# Fitting an antibody to an MGMT family protein, edit by edit

The surface this antibody covers is a stretch of helix flanked by loops, where exposed leucines lie among glutamates, glutamines and an arginine. It belongs to an MGMT family protein from Bacillota, and the binder is an Fv, a paired heavy and light variable domain.

Target sequence: MEPKNPSEPSFAQRVEEALLQVPPGRVVTYGGLALLAGRPRAARAVGMLMARNPYGELLPCHRVVSASGELSSRSFRQEQARRLRAEGVEVVDFHVDLSRYGWDGRSRS

Starting design: VH: EVQLVESGGGLIQPGGSLRLSCAASGLTLSNNYMHWVRQAPGKGLEWVSVLDLDGDLYYADSVKGRFTISRNNSKNTLYLQMNSLRAEDTAIYYCARGTATSFASWGQGTLVTVSS VL: DIQMTQSPSSVSASVGDRVTITCRASQGIKIFLAWYQQKPGKAPQLLIYAASNLYSGVPPRFSGSGSGTDFTLTITSLQPEDFASYYCQQRPSGSPATFGGGTKVEIK

This is the structural model for those sequences.
Amino acid sequence: MEPKNPSEPSFAQRVEEALLQVPPGRVVTYGGLALLAGRPRAARAVGMLMARNPYGELLPCHRVVSASGELSSRSFRQEQARRLRAEGVEVVDFHVDLSRYGWDGRSRS
Amino acid sequence: EVQLVESGGGLIQPGGSLRLSCAASGLTLSNNYMHWVRQAPGKGLEWVSVLDLDGDLYYADSVKGRFTISRNNSKNTLYLQMNSLRAEDTAIYYCARGTATSFASWGQGTLVTVSS
Amino acid sequence: DIQMTQSPSSVSASVGDRVTITCRASQGIKIFLAWYQQKPGKAPQLLIYAASNLYSGVPPRFSGSGSGTDFTLTITSLQPEDFASYYCQQRPSGSPATFGGGTKVEIK
């Protein structure tokens, strides 16, 4: 009961911060997000964190796609496609062209 | 639909203890960042505490050492144990859920009055 | 803790006016700032998260901008339902949160 505020963010917090920085009209892969969060081999852990998020309304989870550019879960992919298209992302057969829309953690200017 | 319902507020004397509850429905508490925020009458919002997704606990300096946030997952209920209460702890206490950085869903609040 | 300086503390405005509210953080918080609206007797409601993201169901006349230490909430055409109190709130990960002191928007 003598709580000490932790001195460093958890991996989950780092993933959330990285995801919030993905701009509209761009996508990131699970592995890319893991890299940005400091654990480049932790793509599966990112996937598990995204699956725990029943409230994707406060995180742009729709901007996360597979390494091939395929949209996420079957239960979300239609809504994900709608949100990506509203941001100007071309979605064909629940697939996004990463060469056009992929984000590597840097601003494009 | 997400609902958060606070309870356990009331009138208590300085130095007393009180436990607030926040019953949740439409969400699983262990999958969410859960916060307590308070508001003294006629004043602004003051953040009190969070139970982070990984179980880490953070407290405002004004309550550290006196208040304890906790949860019971089987009851899907968040708690705030408040000890050594002071007049300045008088407020409406809200529970809220969100991400690490912002709060989307709020309960209706429960009033705690600390007065002789 | 990171302190949030919110200004103005109040503003009198008419329907149709553009209203700007600012918050300044005592140290850099990247984009991890949210804006809330609160009407009397009600819980706060989220308007903007991560500095510039409009929360679901919030009218597009609300917008947020800024990063680092300086942040702005703008209402481009004030409506009768917008007369309320507004709060900024910061929390970068791994830290306690804090709110700004609030801004009351009143009808002129």
């Amino acid at each position: 009961m003598e709580p000490k505020n932790p001195s460093e963010p958890s991996f989950a917090q780092r993933v959330e911060e990285a995801l919030l920085q993905v701009p509209p009209g761009r996508v990131v892969t699970y592995g890319g997000l893991a890299l940005l969060a400091g654990r480049p081999r932790a793509a599966r852990a990112v996937g598990m964190l995204m699956a725990r998020n029943p409230y994707g309304e406060l995180l742009p989870c729709h901007r996360v796609v597979s390494a091939s550019g395929e949209l996420s879960s079957r239960s979300f992919r239609q809504e994900q496609a709608r949100r990506l298209r509203a941001e100007g992302v071309e979605v064909v057969d629940f697939h996004v062209d990463l060469s056009r829309y992929g984000w590597d953690g840097r601003s494009r200017s | 639909e997400v609902q958060l319902v606070e309870s356990g507020g009331g009138l208590i004397q300085p130095g007393g203890s009180l436990r607030l509850s926040c019953a949740a429905s439409g969400l699983t508490l262990s999958n969410n960042y859960m916060h307590w925020v308070r508001q003294a009458p006629g004043k602004g919002l003051e953040w009190v505490s969070v139970l982070d997704l990984d179980g880490d606990l953070y407290y405002a300096d004004s309550v550290k050492g006196r208040f304890t946030i906790s949860r019971n997952n089987s009851k899907n209920t968040l708690y705030l144990q408040m000890n050594s209460l002071r007049a300045e702890d008088t407020a409406i206490y809200y529970c809220a859920r969100g991400t690490a950085t912002s709060f989307a869903s709020w309960g209706q609040g429960t009033l705690v009055t600390v007065s002789s | 803790d990171i302190q949030m300086t919110q200004s103005p503390s109040s503003v009198s405005a008419s329907v149709g006016d553009r209203v700007t509210i600012t918050c300044r953080a005592s140290q850099g918080i990247k984009i991890f700032l949210a804006w809330y609206q609160q009407k009397p007797g009600k819980a706060p409601q989220l308007l903007i998260y991560a500095a510039s993201n409009l929360y679901s169901g919030v009218p597009p006349r609300f917008s947020g901008s800024g990063s680092g230490t300086d942040f702005t909430l703008t209402i481009t055409s004030l409506q009768p339902e917008d007369f309320a109190s507004y709060y900024c709130q910061q929390r970068p990960s791994g830290s306690p949160a804090t709110f700004g002191g609030g801004t009351k928007v009143e009808i002129k």

The structures and all effects on binding described here are computed predictions, not measurements. Binder residues carry H: or L: for the heavy or light chain, target residues have no prefix, and numbering is sequential along each chain. Each mutant is built on the running best and compared with it.

## 1. What does L:Lys30Ser + L:Ala50Val do?

L:Lys30 in CDR-L1 only grazes Glu17, while L:Ala50 in CDR-L2 rests against Leu20. The mutant is inferior by the score. The valine still meets Leu20, but the serine has no steady contact, and heavy-chain hydrogen bonds to Gln13 and Ser10 disappear. Extra bulk beside Leu20 or the loss of a positive charge near Glu17 could be responsible.

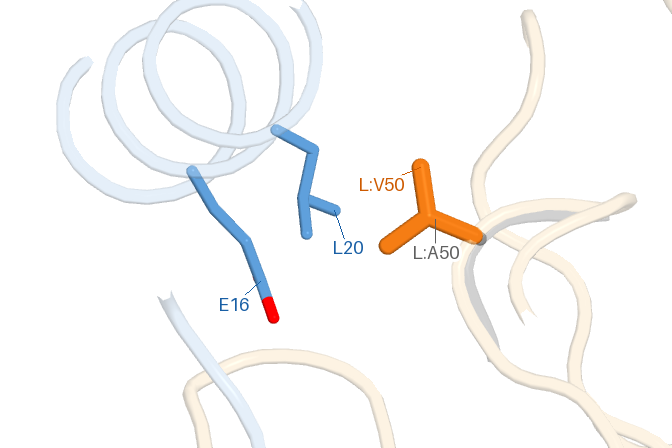
L:Ala50Val near Glu16 and Leu20, with the old binder laid onto the new pose; in close-ups the old side chain is gray, the new one orange and the target blue. Here and below, any dashes link polar atoms that lie close in one sampled model; the text goes by what most predictions agree on, which may be fewer bonds.

## 2. How does H:Ala104Phe + L:Ile31Val fare?

H:Ala104 in CDR-H3 touches Leu58, and L:Ile31 in CDR-L1 touches Leu20. By the score, this pair is inferior. The phenylalanine keeps the Leu58 contact, but the shorter valine no longer holds Leu20, and H:Tyr33 loses Glu16. A looser fit along the helix is a plausible cause.

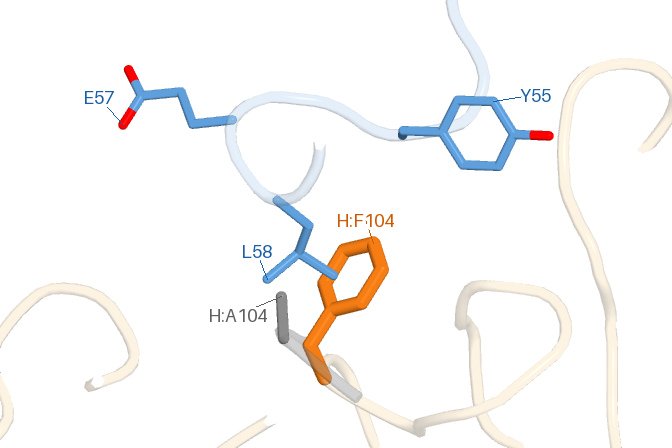
H:Ala104Phe with the target's Tyr55, Glu57 and Leu58.

## 3. What comes of H:Tyr58Leu + L:Ala50Lys + L:Pro92Asn?

H:Tyr58 in CDR-H2 lies against Asn5 and Pro6, L:Ala50 against Leu20, and L:Pro92 in CDR-L3 just reaches Glu17. The result is far inferior, and the complex cannot be placed reliably. A long, charged lysine beside Leu20 is one suspect among the three edits.

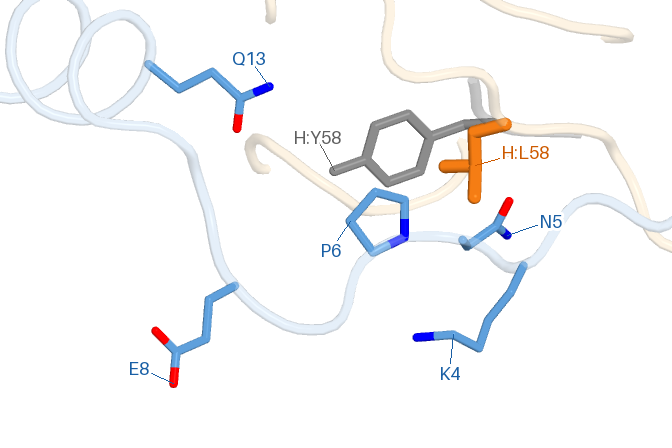
H:Tyr58Leu laid onto the earlier design's pose, near Lys4, Asn5, Pro6 and Gln13.

## 4. What is the effect of H:Gly55Asp?

H:Gly55 in CDR-H2 has no lasting contact with the target. The score is essentially unchanged, and the edit is not kept. The aspartate finds no partner either, which probably explains why its charge matters so little.

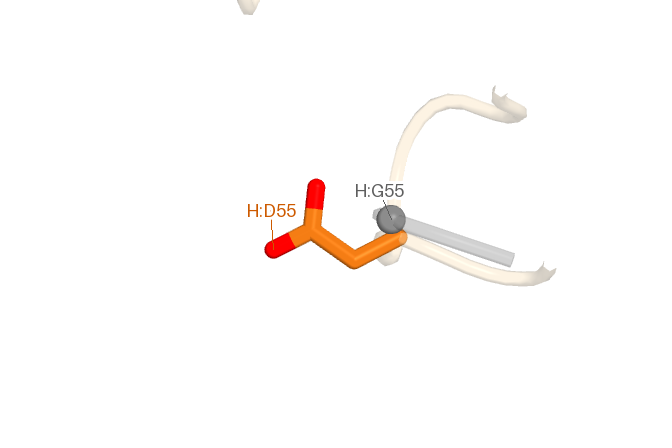
H:Gly55Asp, with no target residue close enough to draw.

## 5. Where does H:Leu27Tyr + H:Asp52Leu + H:Ala100Arg lead?

H:Leu27 in CDR-H1 is off the interface, H:Asp52 in CDR-H2 hydrogen-bonds to Gln13, and H:Ala100 in CDR-H3 makes a backbone hydrogen bond to Glu16. This mutant scores as far inferior, with no trustworthy pose. Leucine cannot replace the aspartate's hydrogen bond, and arginine may be too large so near the helix, but neither edit is tested alone.

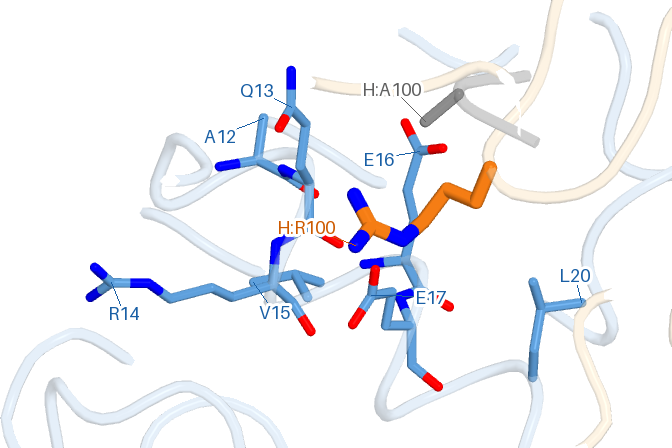
H:Ala100Arg laid onto the earlier design's pose, beside the target helix including Gln13, Glu16 and Leu20.

## 6. What happens with L:Ala50Asp alone?

The methyl group of L:Ala50 sits against Leu20. Changing it leaves the design far inferior by the score, and no dependable pose emerges. Pressing a carboxylate against a leucine likely costs it water with nothing in return. Together with the valine and lysine mutants, this suggests a spot suited to something small and nonpolar.

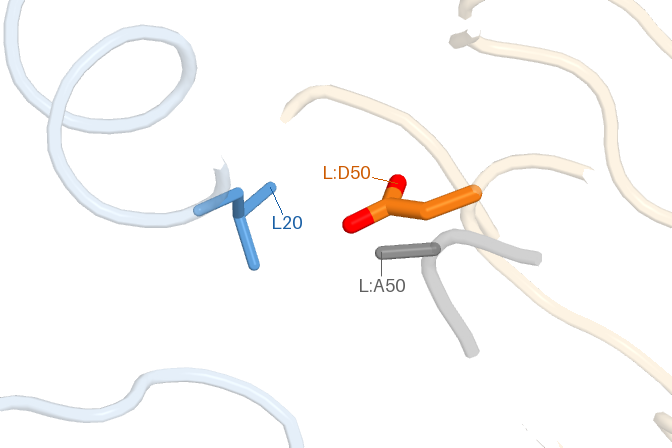
L:Ala50Asp next to Leu20.

## 7. What about H:Tyr33Lys + H:Thr99Asp?

H:Tyr33 in CDR-H1 touches Gln13 and Glu16 and hydrogen-bonds to the latter, while H:Thr99 in CDR-H3 contacts Leu58 and Leu59. The mutant comes out about level and is set aside. In a shifted pose, the lysine forms a salt bridge with Glu16. The aspartate touches Gly56 and Leu58 and bonds to the backbone of Glu57, but sits near that residue's negative charge. Attraction and repulsion may roughly cancel.

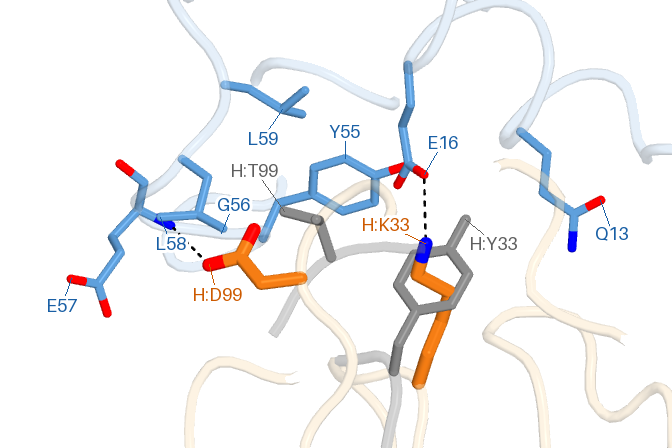
H:Thr99Asp and H:Tyr33Lys, with Gln13, Glu16 and the target loop from Tyr55 to Leu59.

## 8. How does H:Asn32Tyr + L:Ser93Gly compare?

H:Asn32 in CDR-H1 makes no steady contact. L:Ser93 in CDR-L3 touches Gln13 and Glu17, bonding to Glu17 through both backbone and side chain. The pair is superior by the score and becomes the running best.

The glycine keeps only the backbone bond, and the tyrosine has no steady partner. H:Ala100 gains Gln13 and L:Phe32 gains Gln21, while CDR-H2 loses several contacts. The binder may settle differently against the helix, though the contacts do not show which edit helps.

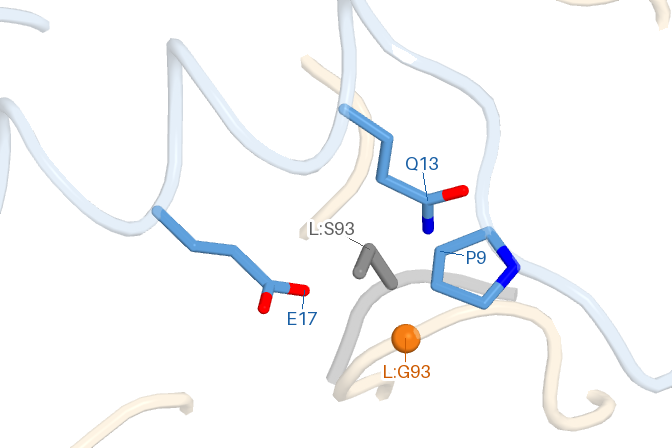
L:Ser93Gly with Pro9, Gln13 and Glu17.

## 9. What does H:Leu53Ile change?

H:Leu53 in CDR-H2 leans on Arg52. The score hardly moves, so leucine stays. Isoleucine touches Ala12 instead, apparently trading one nonpolar contact for another of similar worth.

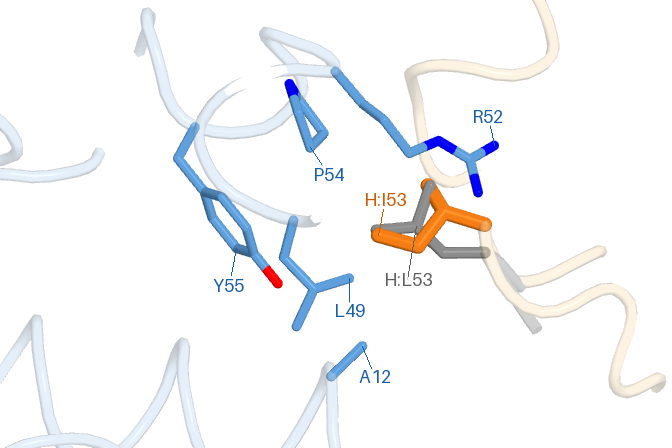
H:Leu53Ile among Ala12, Leu49, Arg52 and Pro54.

## 10. What follows from H:Arg97Tyr?

H:Arg97 in CDR-H3 forms a salt bridge with Glu57. The mutant is on a par with the running best and is not adopted. The tyrosine makes no steady contact, while hydrogen bonds from CDR-H2 to Gln13 and Ser10 return. Either these compensate or the salt bridge adds little to predicted binding.

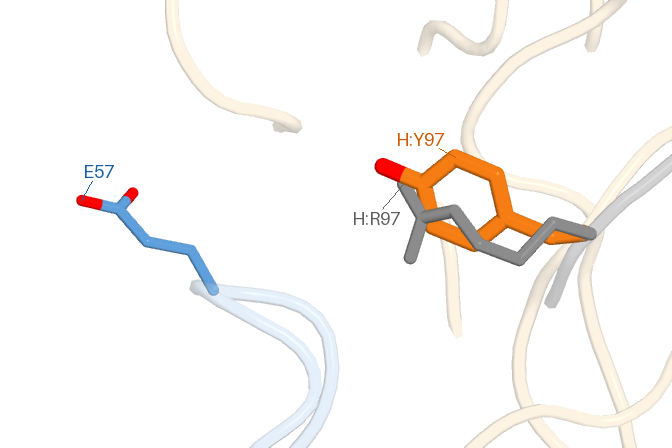
H:Arg97Tyr near Glu57.

## 11. How does H:Tyr58Thr + L:Tyr55Thr turn out?

H:Tyr58 rests on Pro6, and L:Tyr55 in CDR-L2 covers Glu57 and Leu58, with a hydrogen bond to Glu57. The score marks this mutant as inferior. H:Thr58 only brushes Pro6, L:Thr55 falls out of contact, and the framework residue L:Leu46 loses Leu58. Threonine probably lacks the reach and broad face of the rings it replaces.

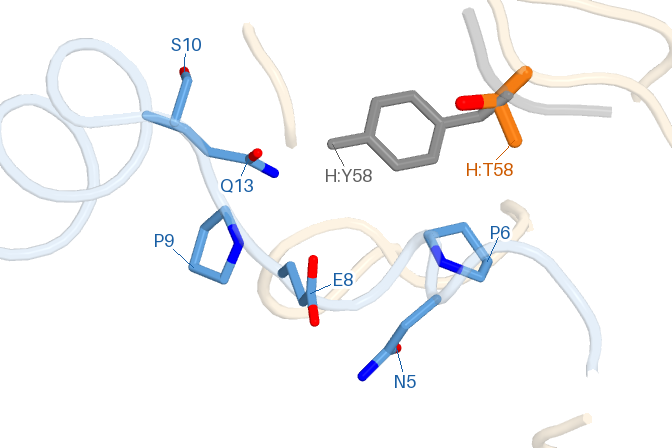
H:Tyr58Thr near Asn5, Pro6, Glu8 and Gln13.

## 12. What does H:Thr99Val do?

H:Thr99 lies against Leu58 and Leu59, and valine swaps its hydroxyl for a methyl. This single edit is superior by the score and joins the running best. The valine contacts Glu57 and Leu58, and H:Ala100 now rests against Glu16 instead of hydrogen-bonding to it. A nonpolar group of the same shape likely suits Leu58 better, although aspartate was tolerated here alongside H:Tyr33Lys.

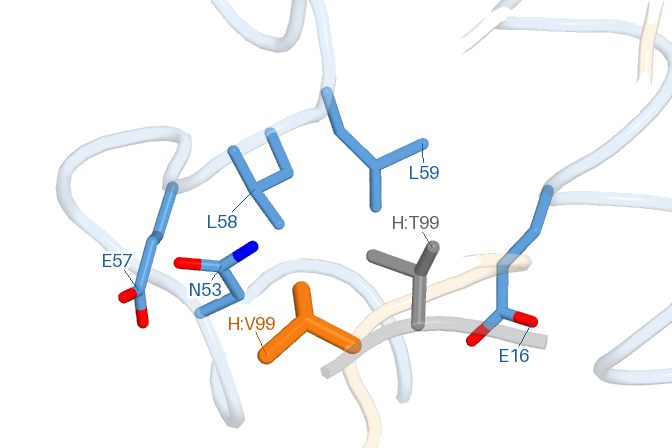
H:Thr99Val with Glu16, Asn53, Glu57, Leu58 and Leu59.

## 13. What results from H:Leu57Thr + H:Arg97Asn + L:Pro92Arg?

H:Leu57 in CDR-H2 skims Met1, Pro3 and Lys4, H:Arg97 pairs with Glu57, and L:Pro92 grazes Glu17. The combination proves superior, and all three edits are carried forward.

Neither new heavy-chain residue has a steady contact, and L:Arg92 only grazes Glu17. Elsewhere, H:Ser30 and H:Leu53 engage Arg52, L:Tyr49 bonds to the backbone of Glu57, and H:Asp56 lets go of Lys4. The gain may come from this reseating, but it cannot be assigned to one edit.

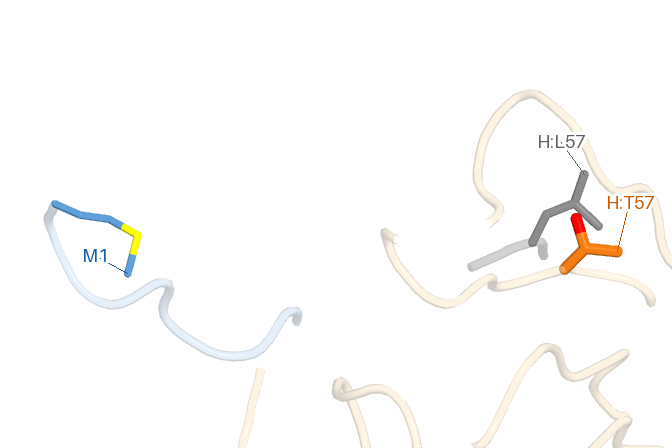
H:Leu57Thr near Met1.

## 14. What is the effect of H:Asp54Ser?

H:Asp54 in CDR-H2 bonded to Ser10 in the starting design but has no steady partner in the running best. The two designs score about alike, and aspartate remains. Serine makes no lasting contact either, so the position seems peripheral in this pose.

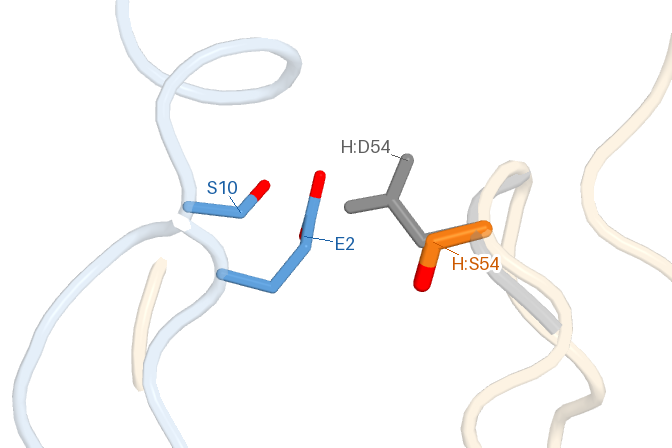
H:Asp54Ser with Glu2 and Ser10.

## 15. What comes of H:Ser30Gly + H:Ser102Gly + L:Ile31Gln?

H:Ser30 in CDR-H1 bonds to Arg52 through its backbone, H:Ser102 in CDR-H3 brushes Leu58, and L:Ile31 now sits against Gln21. By the score, the mutant is far inferior. The glycines preserve those contacts, but the glutamine only skims Glu17, Leu20 and Gln21, the pose shifts, and H:Leu53 loses Arg52. Poorer packing at L:31, more flexible loops, or both could explain it.

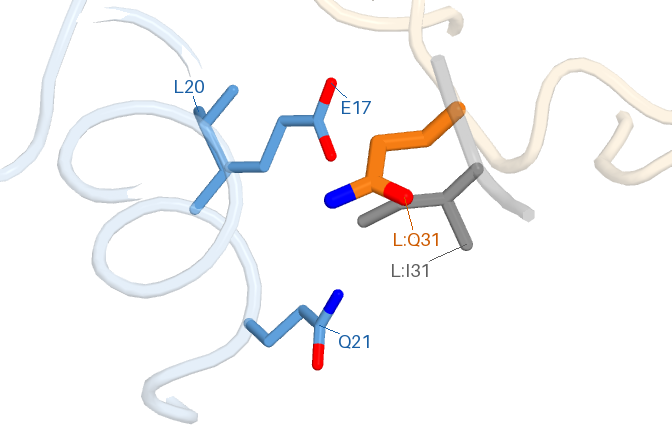
L:Ile31Gln beside Glu17, Leu20 and Gln21.

## What does this target want from a binder?

The overall best is mutant 13, which carries H:Asn32Tyr + H:Leu57Thr + H:Arg97Asn + H:Thr99Val + L:Pro92Arg + L:Ser93Gly. It is far superior to the starting design by the score, and its predicted interface is confident.

Final design: VH: EVQLVESGGGLIQPGGSLRLSCAASGLTLSNYYMHWVRQAPGKGLEWVSVLDLDGDTYYADSVKGRFTISRNNSKNTLYLQMNSLRAEDTAIYYCANGVATSFASWGQGTLVTVSS VL: DIQMTQSPSSVSASVGDRVTITCRASQGIKIFLAWYQQKPGKAPQLLIYAASNLYSGVPPRFSGSGSGTDFTLTITSLQPEDFASYYCQQRRGGSPATFGGGTKVEIK

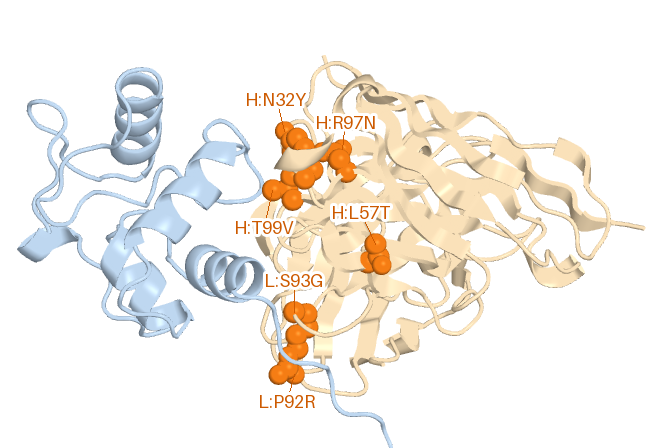
The final complex, with the target pale blue, the binder pale orange and the side chains that differ from the start as orange spheres.

The predictions favor nonpolar and aromatic cover for the two exposed leucines. Leu58 is met by H:Val99, L:Leu46, L:Tyr49 and L:Tyr55, and valine at H:99 is the only gain traced to a single edit. Leu20 is met by L:Phe32 and the small H:Ala100, with L:Ile31 alongside at Gln21.

Around these patches, the modelled interface relies on hydrogen bonds from uncharged groups. H:Tyr33 binds Glu16, H:Tyr32 binds Asn53, and L:Tyr49 and L:Ser56 bind Glu57, while the backbones of L:Gly93 and L:Gly94 reach Glu17 and Gln13. H:Ser30, H:Asn31 and H:Leu53 hold Arg52. The salt bridge from H:97 appears dispensable, and H:54 and H:55 tolerate the edits tried.

The predictions argue most clearly against aspartate at L:50, where alanine fares best. More tentatively, since these edits came in groups, they disfavor shrinking the tyrosines at L:55 and H:58, replacing L:Ile31 with something shorter or polar, and putting a large residue at H:100.